Side-chain swaps in a minibinder against a DUF4123 protein

Our target is a DUF4123 domain-containing protein from Rhodospirillales.

Target sequence: MAGTALPPEEFSGLIGQPVLALAVHPAVFPRLRVMSAGRQRVVSDGLRGRGPALGWHEGWLHGWAGTAEARVFLAYEPSAEQLALMLWEDGRPSLFIPPRWAPWPEALRLPLRGFNPELEAQLRWGA

Starting minibinder: HFSAEEALKYFNTLSVEKQLKIWKDFDKLKVKEMSKIINIDEEAYFDGSDEIAKEFDKNQTQEQMELSQLIFIETVKKYKENQ

Modelled complex:
Amino acid sequence: MAGTALPPEEFSGLIGQPVLALAVHPAVFPRLRVMSAGRQRVVSDGLRGRGPALGWHEGWLHGWAGTAEARVFLAYEPSAEQLALMLWEDGRPSLFIPPRWAPWPEALRLPLRGFNPELEAQLRWGA
Amino acid sequence: HFSAEEALKYFNTLSVEKQLKIWKDFDKLKVKEMSKIINIDEEAYFDGSDEIAKEFDKNQTQEQMELSQLIFIETVKKYKENQ
């Protein structure tokens, strides 16, 4: 079945785990630290919060977690080694990876809707 | 000329290590230029000052998005030209 890939073995065990398990994974953690820059504390605290178990959708591991202060969306595509991140704080999204002005992968539309349904209309979607 | 789409496409072909190098340069320059507009302390931003970083994030105007895009394009372009 071309176009539907199973997660690589090192990532398949993360499905069903808290999003923190993805965040601390060696393929993700160094990138997450660099890309969260001045917001590292808020992102770290949010990812240790509560949220749904990690899912697998169209080639991406995805999840989110949060505290009363902020919610953090995190996703990783093992085949292309791509990271997606978003911080939701004070009713506003920020810290966009990919950048807010860039098209976000279509595969993340449904996962992001689960994170915050308002975001679908605020982002560009594409390939 | 070098568009945002072309910059993103080139960026996405690079190794993770090179992407992170470019991202660090992009983010650093972005904060430096934005600090002139919204009058924030760029060093405090990178030192993890939550108040400064939150103020930076709160100011996501169209102007800031356009500047961010321009800075990304230039950062990628400079990297590509030095290869």

Every structure here is predicted, and every verdict on binding is computed from those structures rather than measured.

1. We begin with L20I and M34A, and this candidate seems, in the prediction, to bind more strongly than the starting design. In binder helix 2, L20 lies against target R31, V34 and M35; isoleucine, which branches nearer the backbone, keeps R31 and V34 and trades M35 for P30. Binder position 34 makes no lasting contact before or after. Elsewhere, binder F11 picks up target M35, binder A4 meets target W101, and binder D50 pairs with target R39, while binder L8 leaves target W101 and A102, and binder V16 leaves target E81. We cannot divide the credit between the swaps. Both enter the template, meaning our best design so far.

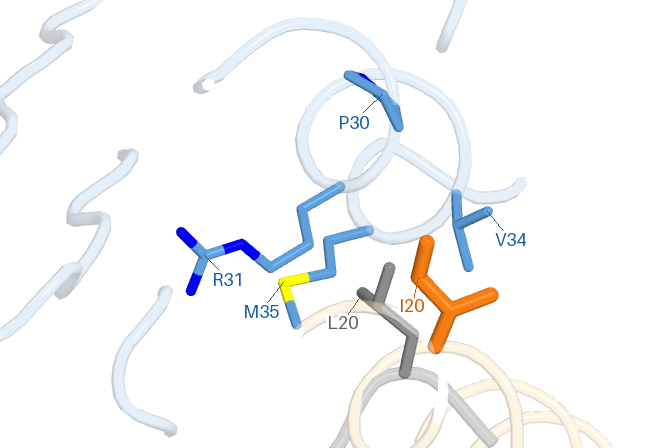
Binder swap L20I, with the old side chain in gray, the new one in orange, and target P30, R31, V34 and M35 in blue. Throughout, dashed lines are the polar contacts of just the one model drawn; some don't hold up in repeat predictions, and the text doesn't count them.

2. If we apply Q19E and G48Y, predicted binding falls sharply. Binder Q19, in helix 2, hydrogen-bonds to target R31, and binder G48, in a loop, just grazes target G38. The candidate has no reliable bound arrangement, so we have no new contacts to read. Glutamate might seem a natural partner for arginine, and tyrosine might crowd a loop that relies on glycine's flexibility, but either swap could be responsible. We keep neither.

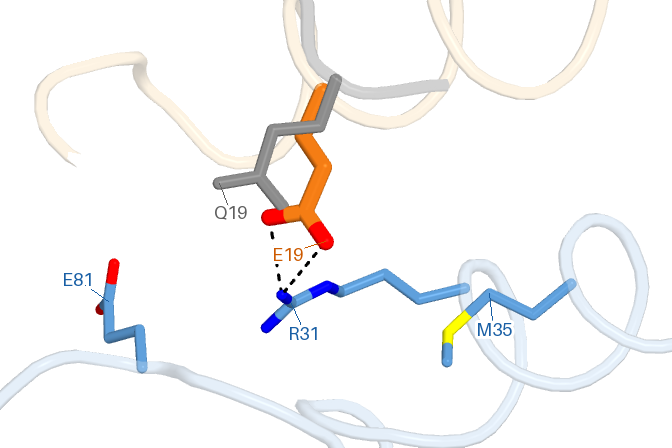
Binder swap Q19E, with target R31, M35 and E81.

3. The K80L candidate, set against the template, is a stronger predicted binder. Position 80, in binder helix 5, has no steady partner on the target as lysine or as leucine. The gains appear in helix 1, where binder E5 now rests on target P103 and forms a salt bridge with target R124, and binder L8 meets target P99. Perhaps leucine changes how the helices settle together, though the contacts do not show how. K80L joins the template.

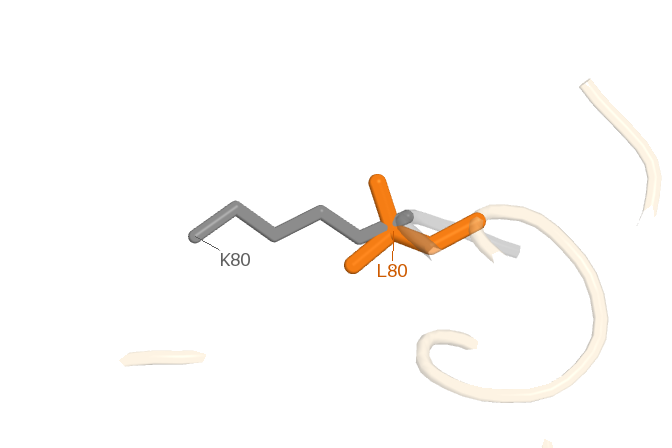
Binder swap K80L, with no target residue near enough to be drawn.

4. Next is Q69K, which appears in the model to bind about as strongly as the template. Glutamine and lysine both lie against target W101 from binder helix 5, and nearby binder M65 shifts from target R100 to W101. Both side chains have a flexible hydrocarbon stem, which may be all the ring needs here. The template keeps Q69.

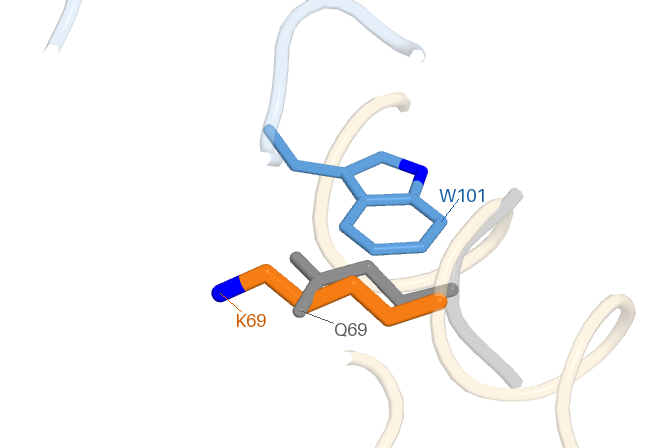
Binder swap Q69K beside target W101.

5. Put in E5P and Q19Y, and binding is expected to drop a long way. In the template, binder E5 holds target P103 and R124, while binder Q19 leans on target R31 and hydrogen-bonds to it. The candidate cannot be placed on the target with confidence. Proline removes the charge that pairs with R124, and tyrosine replaces a slim amide with a bulky ring, so either could hurt. Both are set aside.

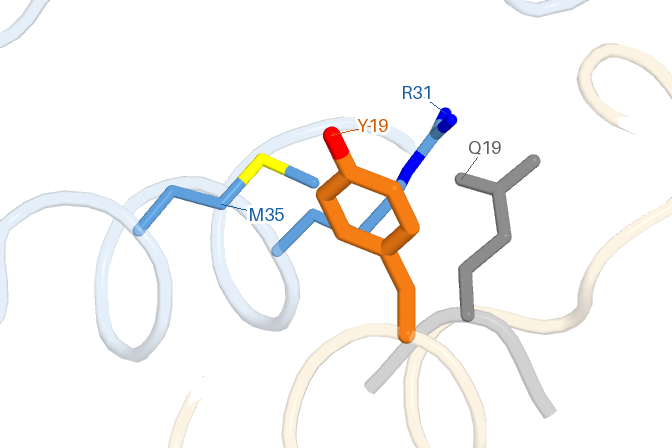
Binder swap Q19Y near target R31 and M35, with the candidate laid onto the template's pose.

6. The K54F candidate is, by prediction, a much weaker binder than the template. From helix 4, binder K54 lies along target E89 and forms a salt bridge with target D90. With phenylalanine, no trustworthy complex emerges. The likely reason is that this acidic patch favors a positive partner, and an uncharged ring cannot supply one. K54 stays.

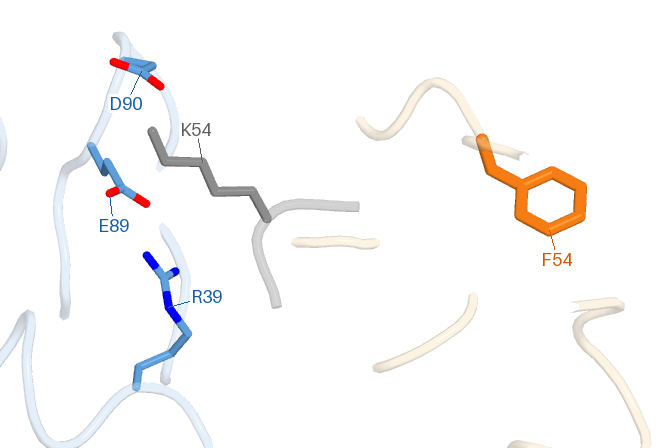
Binder swap K54F, overlaid on the template's pose, with target R39, E89 and D90.

7. With F11L, it seems that modelled binding is far weaker than the template's. Binder F11, in helix 1, sits against target M35, whereas leucine finds no lasting contact. Other losses follow: binder L8 comes off target W101, which it does touch in the current template, binder W23 leaves target V34, and binder D57 loses its hydrogen bond to target S94. The ring may both reach the methionine and brace the binder around it. We retain F11.

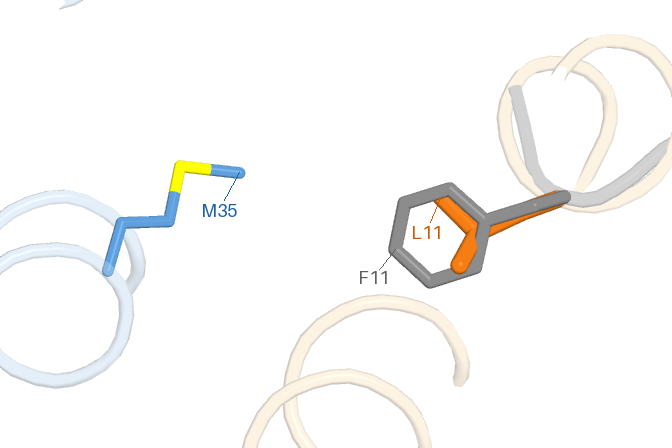
Binder swap F11L beside target M35.

8. If A4P goes into the binder, predicted binding goes down. Near the start of helix 1, proline touches target W101 just as alanine does, but binder L8, a turn along, loses that same tryptophan. Proline restricts the backbone and lacks an amide hydrogen, so it may reshape this end of the helix. Alanine remains.

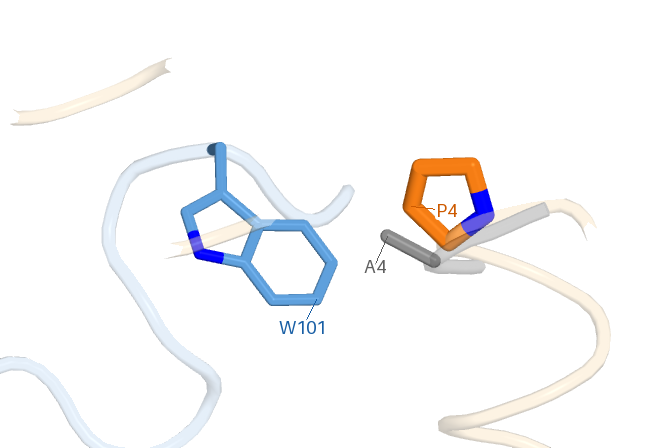
Binder swap A4P beside target W101.

9. The A4L candidate, compared with the template, is computed to be a far weaker binder. Leucine still meets target W101, binder M65 gains that ring too, and binder L8 gains target A102. However, binder E5 loses both P103 and R124 on the target, and binder L8 loses target P99. The larger side chain plausibly pushes helix 1 out of position, at a cost the new contacts do not repay. We stay with A4.

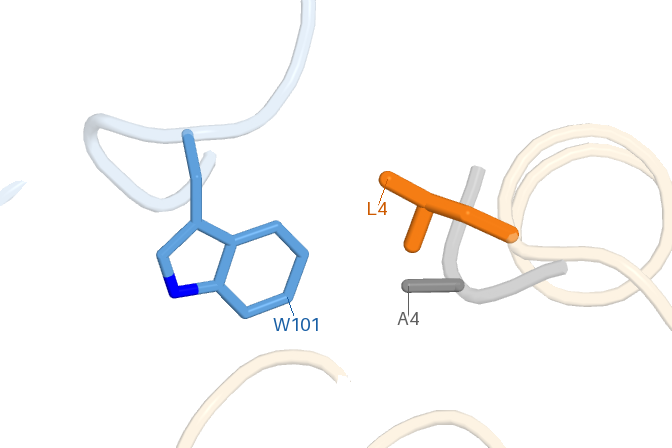
Binder swap A4L beside target W101.

10. Now F11W, which looks in the prediction to bind less strongly than the template. Tryptophan preserves the contact with target M35, yet binder L8 again leaves target W101 and binder W23 leaves target V34. Binder D57 is also no longer close to the like-charged target E89, without any net benefit. The penalty is milder than with leucine, which suggests that an aromatic ring helps and that phenylalanine is the better size. F11 is kept.

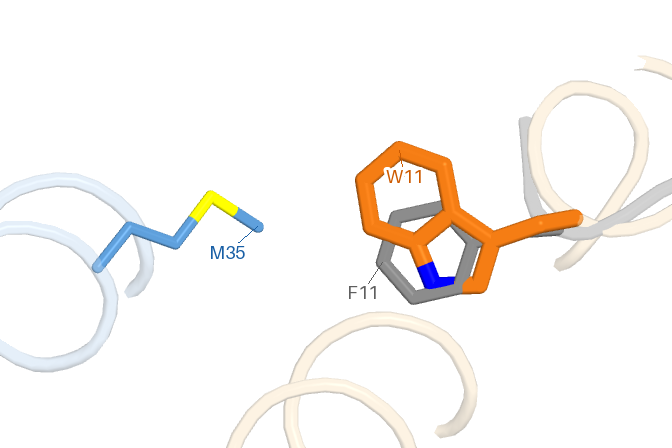
Binder swap F11W beside target M35.

11. If we make S68G and F72Y together, expected binding falls steeply. Both positions in binder helix 5 face target W101, with S68 hydrogen-bonding to it and F72 pressing against it. The candidate's placement is too uncertain to interpret. Glycine removes the hydroxyl and tends to loosen a helix, while tyrosine adds a polar group to a hydrophobic contact. We cannot separate these effects, and neither swap goes forward.

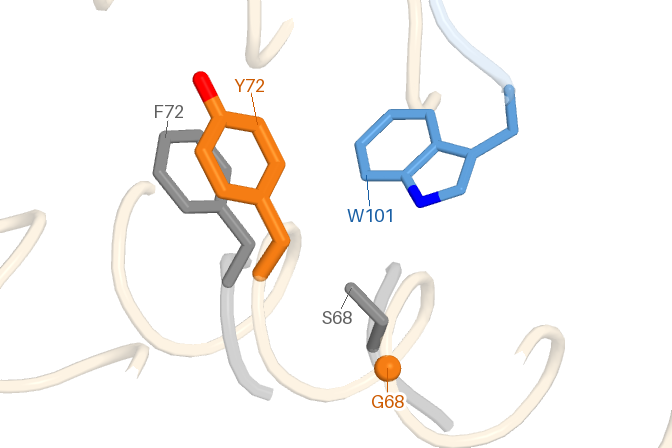
Binder swaps S68G and F72Y around target W101.

12. The Q69F candidate, next to the template, is a much weaker binder in the model. Binder Q69 rests on target W101, but with phenylalanine there is no dependable picture of the complex. You might expect one aromatic ring to welcome another. Since lysine is tolerated here, a reasonable inference is that the site prefers a flexible, polar-tipped chain to a rigid ring. Q69 stays.

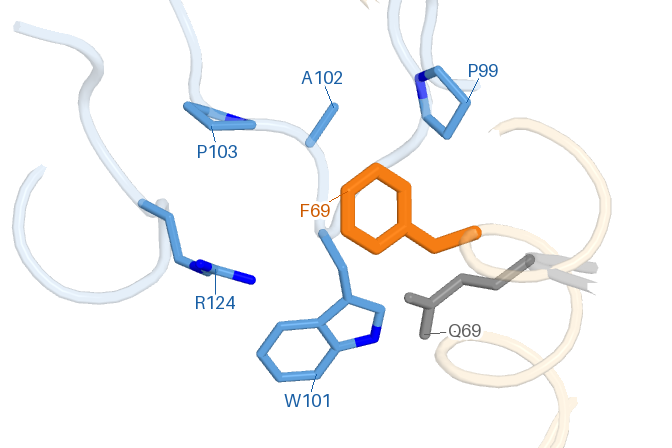
Binder swap Q69F, with target P99, W101, A102, P103 and R124.

13. Taking I20T with Y45F, we get a candidate that appears, as computed, to bind far less strongly. Binder I20 covers target P30, R31 and V34, while the smaller, more polar threonine keeps only V34. In binder helix 3, Y45 lies on target G38, which phenylalanine only brushes. Binder E5 and L8 also lose target P103 and W101, respectively, and binder D57 loses its hydrogen bond to target S94. Thinner packing at either site could be to blame, and the template is unchanged.

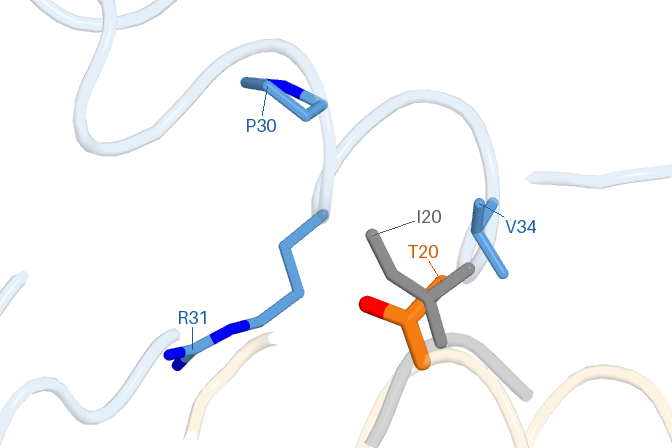
Binder swap I20T, with target P30, R31 and V34.

14. If K24R is applied, predicted binding stays flat. Lysine and arginine both lean on target V34 from binder helix 2, and the other contacts hold. The swap preserves a long stem and a positive charge, so the valine probably meets much the same surface. We keep K24.

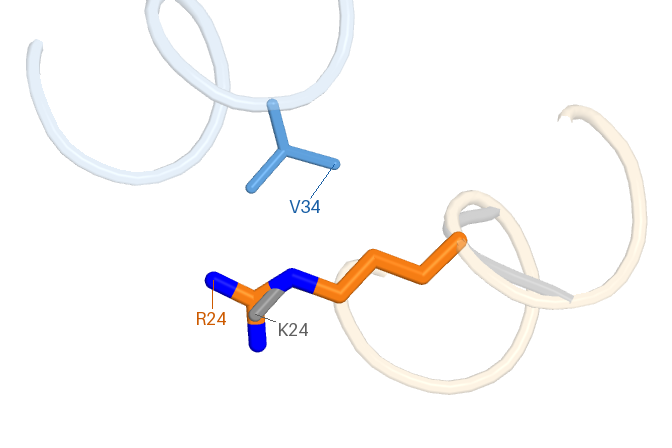
Binder swap K24R beside target V34.

15. The D50Y candidate, weighed against the template, is a far weaker predicted binder. In helix 4, binder D50 forms a salt bridge with target R41. Tyrosine gives that up, touching target V42 and hydrogen-bonding to target E89 instead, while binder L8 slips off target W101. The charge pair appears to be worth more than its replacements, and D50 remains.

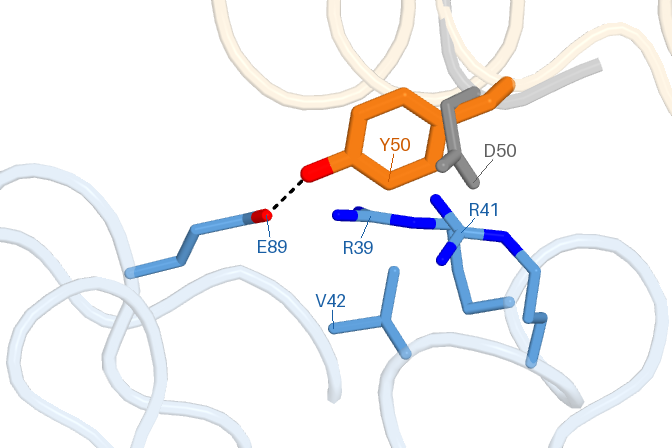
Binder swap D50Y, with target R39, R41, V42 and E89.

16. It seems from the model that K24F binds about as strongly as the template. Where binder K24 rests on target V34, phenylalanine only skims it. A hydrophobic ring near a valine evidently need not pack well, and losing the charge has no apparent cost. The swap is not adopted.

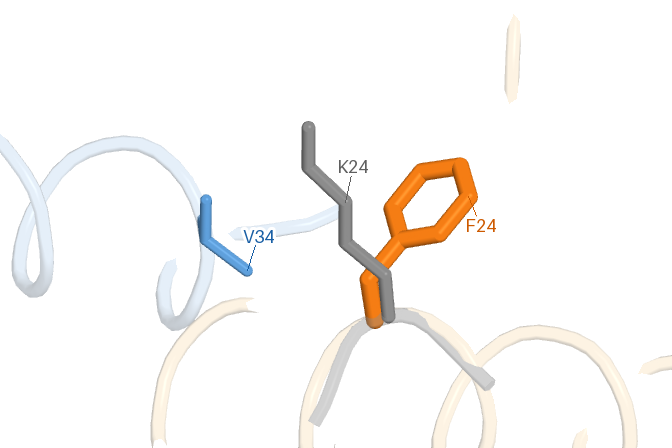
Binder swap K24F beside target V34.

17. Apply K24S, and computed binding holds level. The short serine hardly reaches target V34, which the binder's lysine lies against. With arginine, phenylalanine and serine all performing alike, we can infer that this contact contributes little. The template still carries K24.

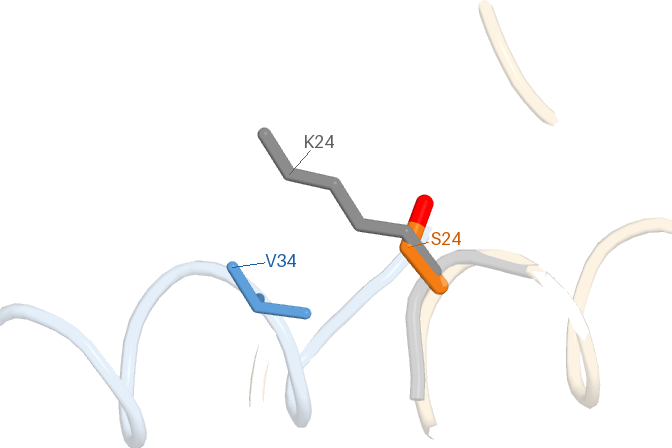
Binder swap K24S beside target V34.

18. The candidate combining A4P and Q69F is predicted to be much weaker than the template. Both original binder residues touch target W101. Now P4 has no steady partner, while F69 lies on target W101 and A102. Binder Q62 and E66 also meet W101, and binder A53 meets target G38, but binder E5 loses target R124, and binder L8 loses target P99 and W101. Helix 5 appears to gain at the expense of helix 1. Neither swap rescues the other, so both are dropped.

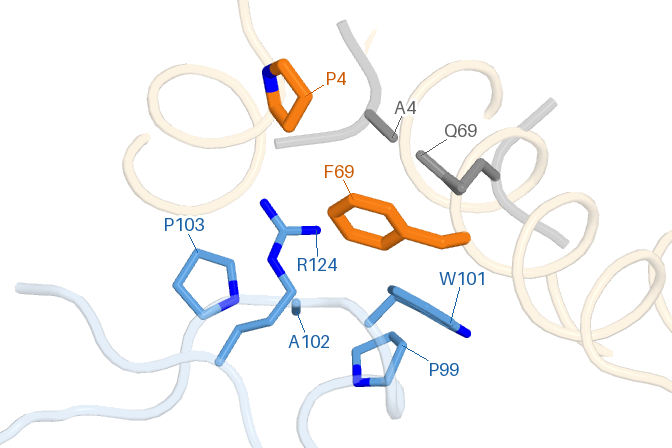
Binder swaps A4P and Q69F, with target P99, W101, A102, P103 and R124.

19. With A53G, the candidate seems, by prediction, to bind more strongly than the template. In helix 4, binder A53 presses on target R39, which glycine scarcely touches. Meanwhile, binder Y45 gains target A37 and binder M65 gains target W101. Glycine usually costs a helix some stability, but removing the methyl group may let the neighboring surfaces settle closer. A53G is carried forward.

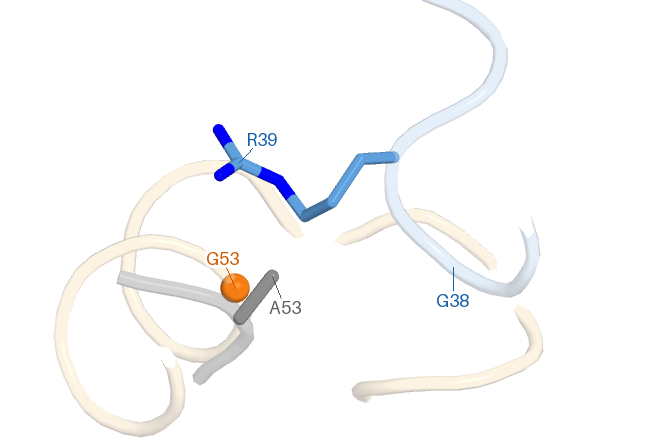
Binder swap A53G, with target G38 and R39.

Our best design overall therefore carries L20I, M34A, A53G and K80L, and its predicted binding is far stronger than that of the starting design.

Final minibinder: HFSAEEALKYFNTLSVEKQIKIWKDFDKLKVKEASKIINIDEEAYFDGSDEIGKEFDKNQTQEQMELSQLIFIETVKKYLENQ

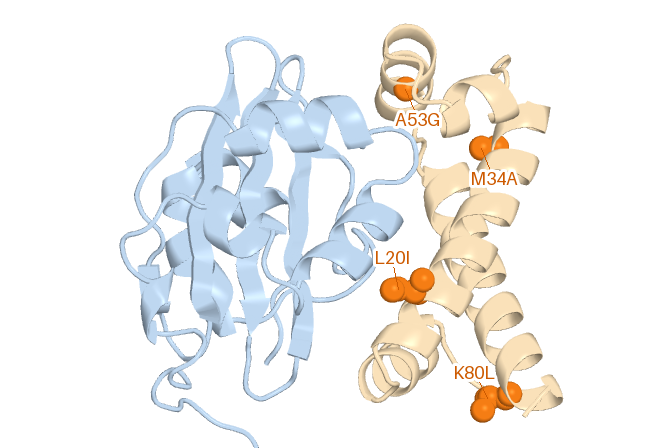
The whole final complex, with the target in pale blue, the binder in pale orange, and side chains that differ from the start as orange spheres.

So what does this target want? The predictions favor a close fit around target W101, supplied by binder A4, L8, M65, S68, Q69 and F72. They prefer a small alanine at position 4 and a flexible glutamine or lysine at 69. The case for the S68 hydroxyl and the F72 ring rests on changing them together.

Along the target helix from P30 to M35, the predictions favor hydrophobic binder residues: phenylalanine at 11, isoleucine at 20, which is tested only in paired swaps, and W23, which is never varied and also reaches target I97 and P99. Binder Q19 adds a hydrogen bond to target R31, and binder Y45 covers target A37 and G38. Complementary charges are favored too, with binder D50 against target R41, binder K54 against target D90 and, on less direct evidence, binder E5 against target R124.

Glycine at binder position 53 and leucine at 80 improve predicted binding with little or no contact of their own, while position 24 accepts every replacement tried. What the predictions discourage is trading a salt bridge for an aromatic ring, resizing binder F11, placing proline or leucine at binder position 4, or putting phenylalanine at 69.